Client: The target is a DNA-binding stress protein from Parvularcula, or possibly one domain of it: MATTETIAQKLLQVLGNTYVLYGKTHSYHWNVTGARFHALHNLFEEHYRAMWESLDDIAERIRTLGVTAPLSTREMAEASSIKENDNAVPSADTMLQNLVSDHTTWLEDAEGALDEASDVGDTGTEDLLSTLIAAHEKMRWMLKSSIDD

The starting binder is a 64-residue minibinder: SEEEKRRDIERLDASYRQQLASAFAAYDAMNAALGGPSPKRRELFEEMIGAIVSRHPELRRKLQ

Structure prediction before any mutation:
């Protein structure tokens, strides 16, 4: 059975995933080129802003559960199961594919956290994760929809 | 208590309704930006809606 500390550890992973994915999306916003520049530049901005804003919601829930939030970018990266970008700029379609894959990883981890929160009746964490899961599903759908067929 | 449980269910239901509204708004916006709907975009959208609904049994009943 999950405990308050177990739920907080799952949220630490979700926070780390969100931070890394935010940074990757922000970086692609800077670096994307090509015929779809305007659309993708704006799409990536919409997504990284949403993810940046959600960091407070996740971190403050961790604090509500009595656990210290990360104090460094190193801690957030270490908690993440999502890998940071390589130092080479990929094509726009590869950027989209990478972000789709990363949102899928984010969703798998968040759904695991949701299941544990539900098991112990932690409704506040359940509500937060359900909202964020839907937001990341929407972002992934938009990214998938932007890939050239 | 039963009252706390009912209040929690009501909050979750409101959250899921907002999630659906946001998803439909995004679908409309993407269709407008990309020149109208497409079979692929609709299929992907329906998958997303299904996932939202599956997380809340009350919403599943209302959408039948």
């Amino acid at each position: 059975m999950a405990t308050t500390e177990t739920i907080a550890q799952k949220l630490l992973q979700v926070l780390g995933n969100t931070y890394v994915l935010y940074g990757k999306t922000h970086s692609y916003h800077w670096n994307v080129t090509g015929a779809r520049f305007h659309a993708l530049h704006n799409l990536f901005e919409e997504h990284y802003r949403a993810m940046w804003e959600s960091l407070d919601d996740i971190a403050e829930r961790i604090r509500t559960l009595g656990v210290t939030a990360p104090l460094s970018t190193r801690e957030m990266a270490e908690a993440s199961s999502i890998k940071e970008n390589d130092n080479a700029v990929p094509s726009a379609d590869t950027m989209l594919q990478n972000l789709v894959s990363d949102h899928t990883t984010w969703l798998e981890d968040a759904e695991g956290a949701l299941d544990e929160a539900s098991d112990v009746g932690d409704t506040g964490t359940e509500d937060l994760l359900s909202t964020l899961i839907a937001a990341h599903e929407k972002m992934r759908w938009m990214l998938k929809s932007s890939i050239d067929d | 208590s039963e009252e706390e449980k009912r209040r929690d269910i009501e909050r979750l239901d409101a959250s899921y309704r907002q999630q659906l509204a946001s998803a439909f708004a995004a679908y409309d916006a993407m269709n407008a930006a990309l020149g109208g709907p497409s079979p692929k975009r609709r299929e992907l959208f329906e998958e997303m809606i299904g996932a939202i609904v599956s997380r809340h049994p009350e919403l599943r009943r209302k959408l039948q």

What is the site like?

Consultant: It is mostly helical, running from target L114 to S146, with E46 and the loop residue D149 nearby. It mixes acids such as E126, D127 and E137 with the lysines K138 and K144 and the nonpolar A134, W141 and M142. Every structure and outcome here is a model's prediction, plausible but untested by experiment.

Client: Each candidate is compared with the best design so far, the template. We begin with A29->E in the binder's first helix, and K40->R and L63->R in its second. What do the old residues touch?

Consultant: That is unclear, since the starting binder cannot be placed reliably. The candidate is a better predicted binder and becomes the template. R40 forms a salt bridge with target D149 and a hydrogen bond to the backbone of K144, which may help fix its position. E29 sits near the like-charged target E46, and R63 finds no lasting partner. No single replacement can take the credit.

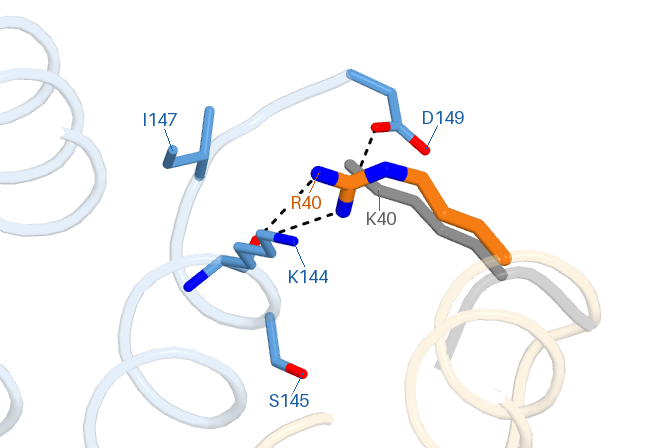
K40->R beside target K144, S145 and D149, with the old side chain gray, the new one orange and target residues blue. In every panel, a dashed line is a polar contact in that particular model; the description keeps to bonds found in a majority of the models.

Client: What about S22->D and K62->R? S22 hydrogen-bonds to target K138, while K62 has no regular contact.

Consultant: The prediction is about level, so the template stays. D22 only grazes K138, R62 remains free, and binder Y16 loses its hydrogen bond to target S130. An acid near a lysine does not guarantee a salt bridge.

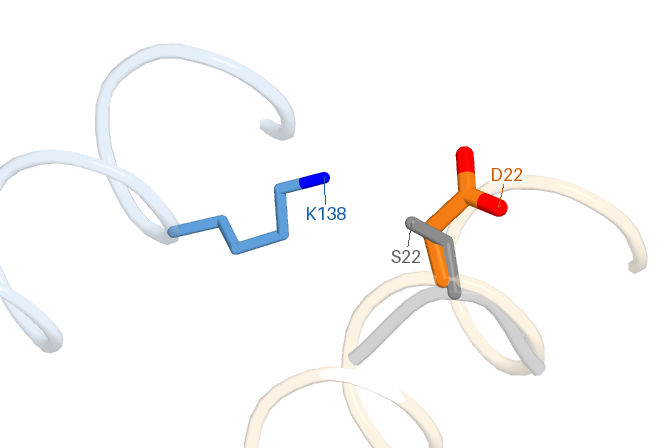
S22->D with target K138.

Client: Then Q19->L and A26->M, in the first helix? Q19 rests against target A134, and A26 against K138.

Consultant: Predicted affinity is lower, and the binder can no longer be placed with confidence. Methionine may crowd a spot suited to alanine, or leucine may be a poor substitute for polar glutamine, but there are no dependable contacts to check.

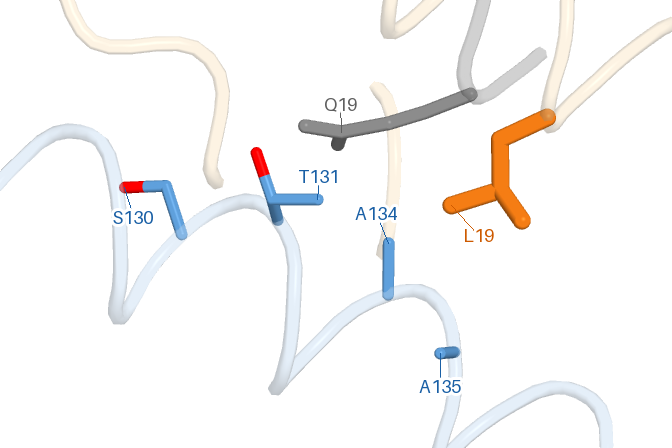
Q19->L near target S130, T131 and A134.

Client: How do D8->S and A51->R fare? D8 has no stable partner, and A51 just brushes target E137.

Consultant: Predicted affinity hardly moves. S8 is also unengaged. R51 makes a salt bridge with E137 but approaches target R140, so repulsion may cancel the attraction.

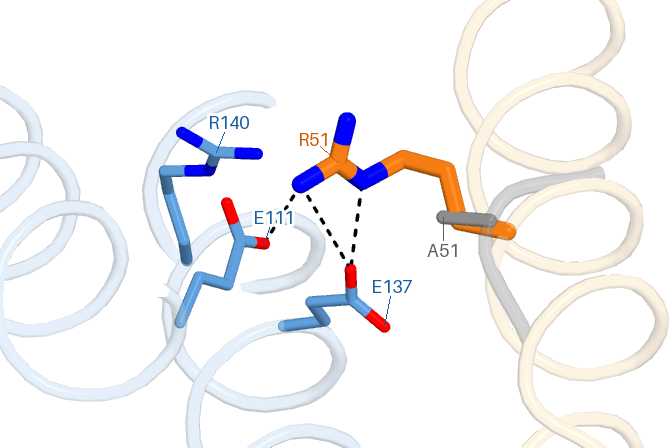
A51->R with target E137 and R140.

Client: Suppose D8->S joins S22->D and K62->R. Of the old residues, only S22 has a contact, with target K138.

Consultant: The predicted effect is neutral. S8 now hydrogen-bonds to target T123, while D22 skims K138, R62 stays free and the bond from binder Y16 to target S130 goes. The S8 contact is missing from the previous candidate, so it may be fragile.

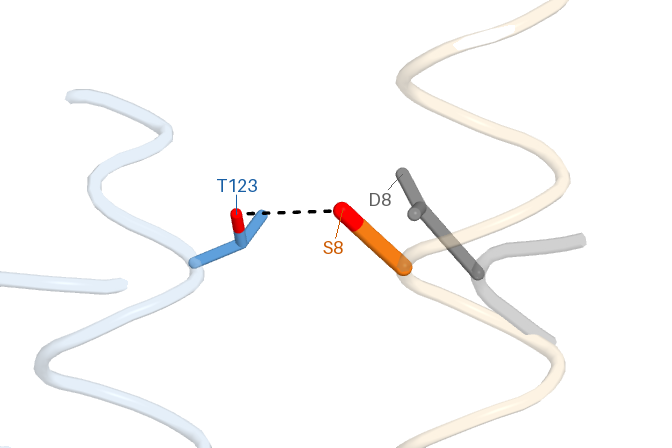
D8->S with target T123.

Client: And A51->R with N31->D? A51 is at the edge of target E137, and N31 holds nothing.

Consultant: This ties with the template in the prediction. D31 gains no partner, R51 again lies between the attraction of E137 and the repulsion of target R140, and binder L44 loses contact with target K144.

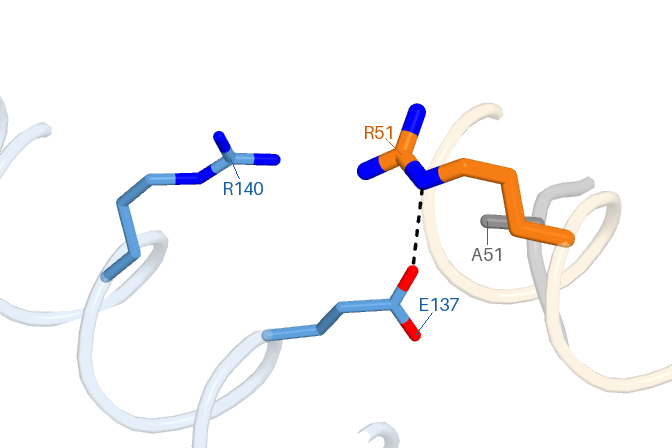
A51->R alongside target E137 and R140.

Client: What happens with D8->S, E58->R and K62->R, where no old residue consistently meets the target?

Consultant: The prediction is essentially unchanged. The new residues do not meet it either, which probably explains why the added positive charge achieves so little.

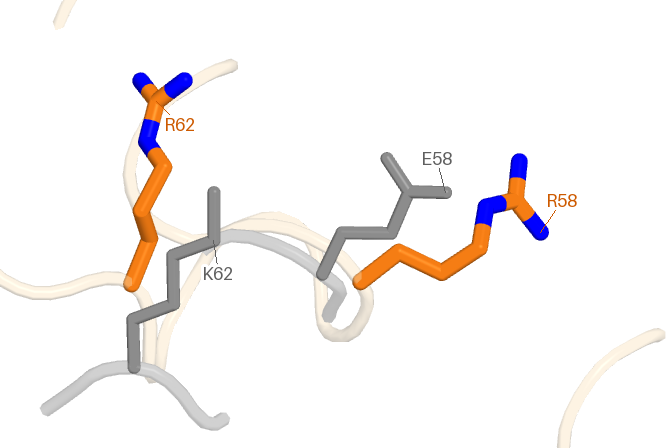
K62->R and E58->R, with no target residue close enough to draw.

Client: Take S22->D with P57->E. S22 has its bond to target K138, and P57, in the second helix, has no firm contact.

Consultant: This comes out far ahead in the prediction and becomes the template. D22 scarcely reaches K138 and E57 has no partner, so their own contacts do not explain it. Elsewhere, binder A26 gains target M142, I52 gains A134 and R55 gains L114, while binder L12 and Y16 lose target D127 and S130.

S22->D appears in earlier level candidates, which points toward P57->E, though it is never tried alone. Proline lacks the backbone hydrogen that a helix uses, so removing it may let the helix settle against the target.

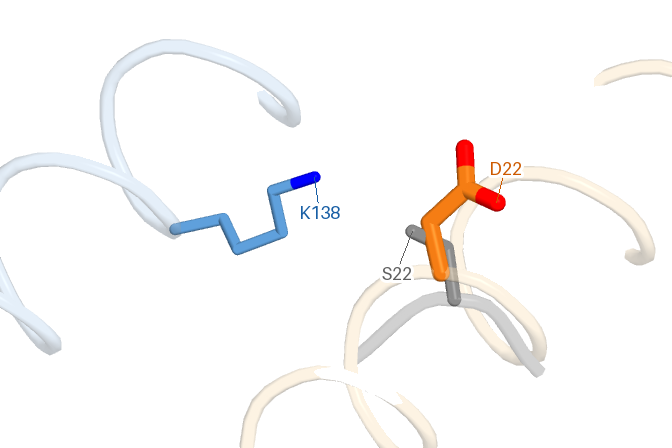
S22->D next to target K138.

Client: On this template, what about R55->P and R63->K? R55 lies against target L114 and I133 and pairs with E137. R63 now rests on target T123 and pairs with both E126 and D127.

Consultant: The predicted effect is strongly negative. P55 keeps only a faint touch on L114, and K63 pairs with E126 alone. Proline probably disturbs the helix as well as removing a salt bridge, and lysine's smaller charged tip may be unable to span both acids.

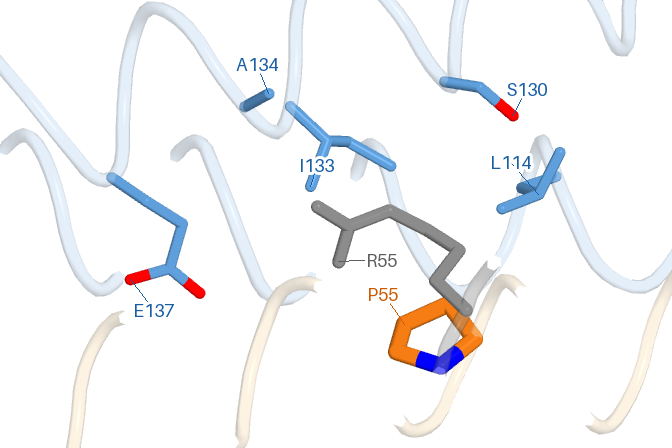
R55->P near target L114, I133 and E137.

Client: How about M30->F and R63->L? M30 nestles against target W141 and M142, and R63 holds the E126 and D127 pair.

Consultant: It is a much poorer predicted binder. F30 keeps both neighbours and adds target S145, but L63 makes only glancing contact with T123 and E126. Binder R11 also loses its salt bridge to D127. Leaving those acids without positive partners is a likely cost.

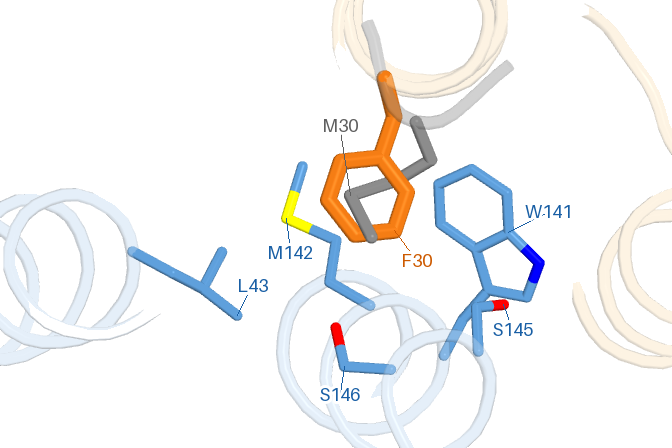
M30->F among target W141, M142 and S145.

Client: Consider M30->F with E29->R and K62->R. M30 is on target W141 and M142, E29 is near E46, and K62 now grazes S118.

Consultant: Predicted affinity is about the same, so none is kept. R29 forms a salt bridge with target E46, R62 forms one with D119, and F30 extends to target L43 and S145. Phenylalanine can be accommodated, which casts suspicion on R63->L in the previous candidate, although the new bridges could be masking a cost.

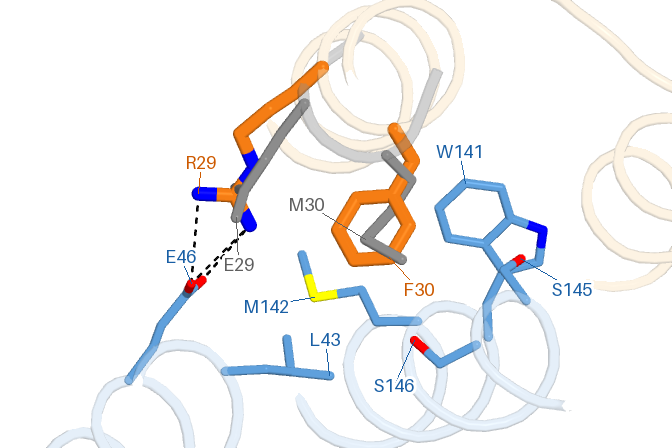
M30->F and E29->R with target L43, E46, W141 and M142.

Client: What of R11->S, I52->V and K62->R? R11 pairs with target D127, I52 sits on A134, and K62 skims S118.

Consultant: The prediction shows no real difference. S11 lets go, V52 merely brushes target E137, and R62 leans on S118. The R11 bridge seems dispensable here, perhaps because binder R63 also serves D127.

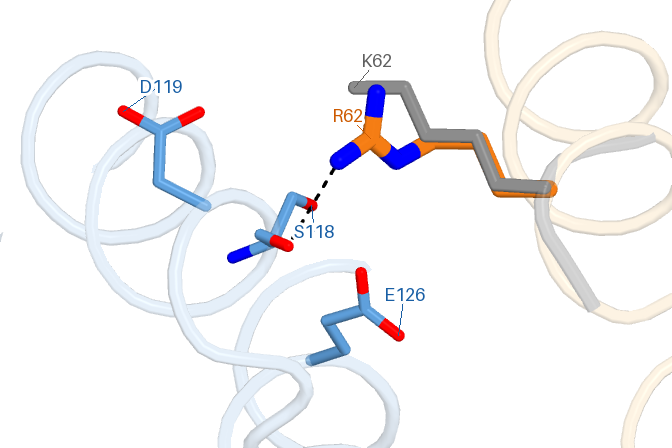
K62->R near target S118, D119 and E126.

Client: Now D22->E, A26->R and M48->Q. D22 is just within reach of target K138, A26 fits against K138 and M142, and M48 spans E137, K138 and W141.

Consultant: The candidate falls far behind in the prediction. E22 and R26 gain salt bridges to target K138 and E46 respectively, but Q48 retains only W141. Binder R41 and I52 also lose their packing against target W141 and A134. New charge pairs apparently cannot make up for a looser nonpolar centre.

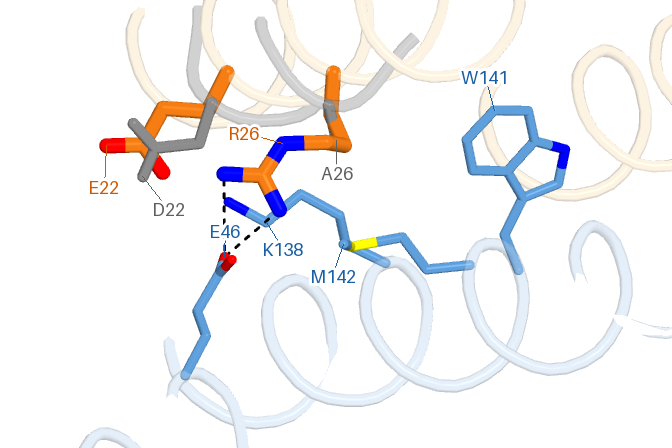
A26->R and D22->E with target E46, K138 and M142.

Client: What do S15->A, L34->F and F45->M do? S15 hydrogen-bonds to target T131, L34 touches S145, and F45 lies against W141.

Consultant: Their predicted effect is negative. A15 has no hydroxyl for that bond, F34 moves to target S146, and M45 stays on W141. Losing the bond or the aromatic ring beside the tryptophan could each be responsible.

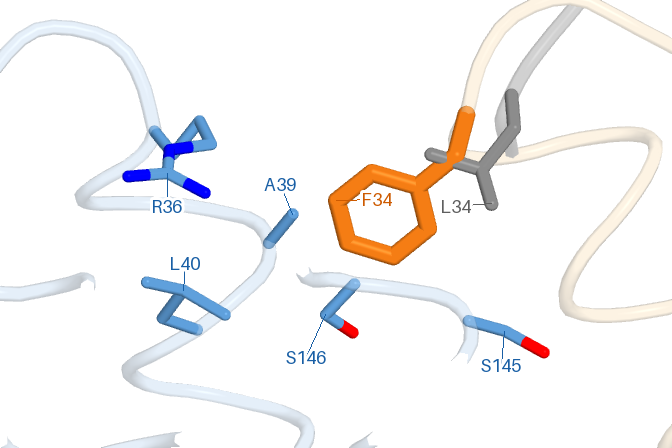
L34->F near target S145 and S146.

Client: And M30->Y, R41->S and I52->W? M30 contacts target W141 and M142, and I52 contacts A134. R41 lies along W141 and S145, with a backbone hydrogen bond to W141.

Consultant: Predicted affinity is much lower. Y30 leaves both neighbours for target S145. S41 keeps the backbone bond and adds one to S145, but loses the packing. W52 stays on A134 and bonds to target E137. Reduced cover over W141 and M142 is a plausible cause, as is the bulk of W52.

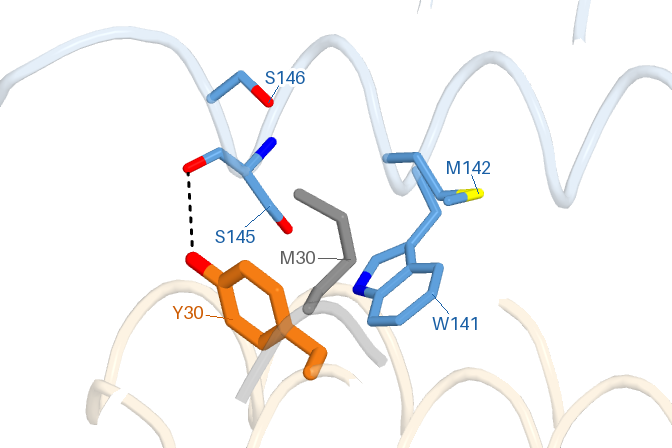
M30->Y with target W141, M142 and S145.

Client: What follows from R11->P, Q19->E and L59->D? R11 pairs with target D127, Q19 rests on A134, and L59 on E126.

Consultant: The prediction puts this far behind, and the binder shifts position. P11 and D59 lack stable contacts, and E19 hardly reaches A134. Proline may distort the first helix, and the added acids are probably repelled by this acidic stretch of the target.

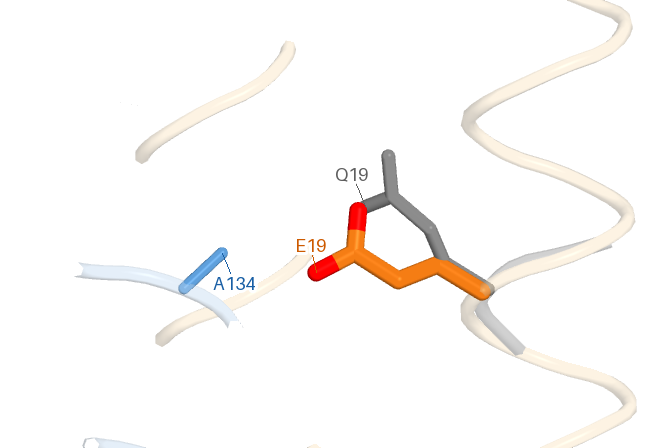
Q19->E with target A134, the old binder overlaid on the new pose.

Client: How about E43->R, I49->L and K62->R? Only K62 meets the target, lightly at S118.

Consultant: There is no appreciable predicted effect. R43 and L49 remain unengaged. R62 bonds to the backbone of target S118 and pairs with D119, but such peripheral contacts seem to add little.

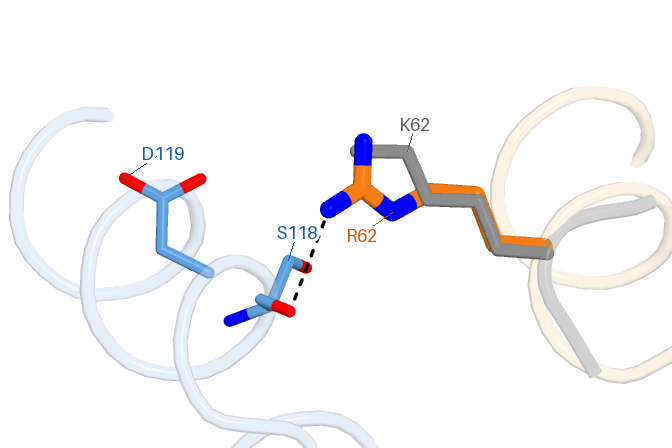
K62->R with target S118 and D119.

Client: And S15->Y, F45->I and R63->K? S15 bonds to target T131, F45 lies on W141, and R63 engages T123, E126 and D127.

Consultant: This is a far poorer predicted binder. Y15 gives up the bond and only skims D127, and K63 again holds just E126. I45 still meets W141, but binder R41 loses its hold on that residue. The damage may be shared among these sites.

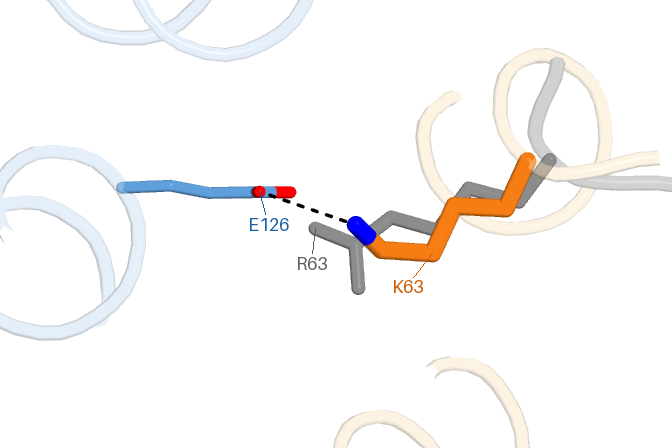
R63->K with target E126, the old binder overlaid on the new pose.

Client: Which design is best overall?

Consultant: The template carrying S22->D, A29->E, K40->R, P57->E and L63->R. It is a far better predicted binder than the start, with a confidently modelled interface: SEEEKRRDIERLDASYRQQLADAFAAYDEMNAALGGPSPRRRELFEEMIGAIVSRHEELRRKRQ

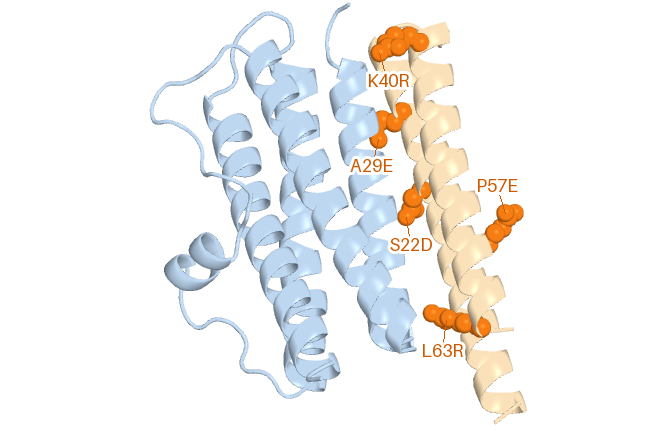
The final complex, with the target pale blue, the binder pale orange and side chains that differ from the start as orange spheres.

Client: So what does this target want from a binder?

Consultant: The predictions favor close packing around target W141 and M142, supplied by the binder's small A26, aromatic Y27 and F45, flexible M30 and M48, and long R41. Binder L34 and L44 flank that patch, while Q19 and I52 cover target A134. They also favor a small hydrogen-bonding residue at binder position 15 for target T131, arginine at 55 for E137, and arginine at 63 for E126 and D127, with nonpolar L59 nearby.

They disfavor proline in the helices, large residues at binder position 26, a polar residue at 48, extra acids facing the target's acidic stretch, and shortening R63. These replacements come in groups, so individual blame is uncertain. Extra salt bridges from binder positions 29, 51 and 62 bring no clear predicted gain, so preserving the central packing and both arginine anchors takes priority.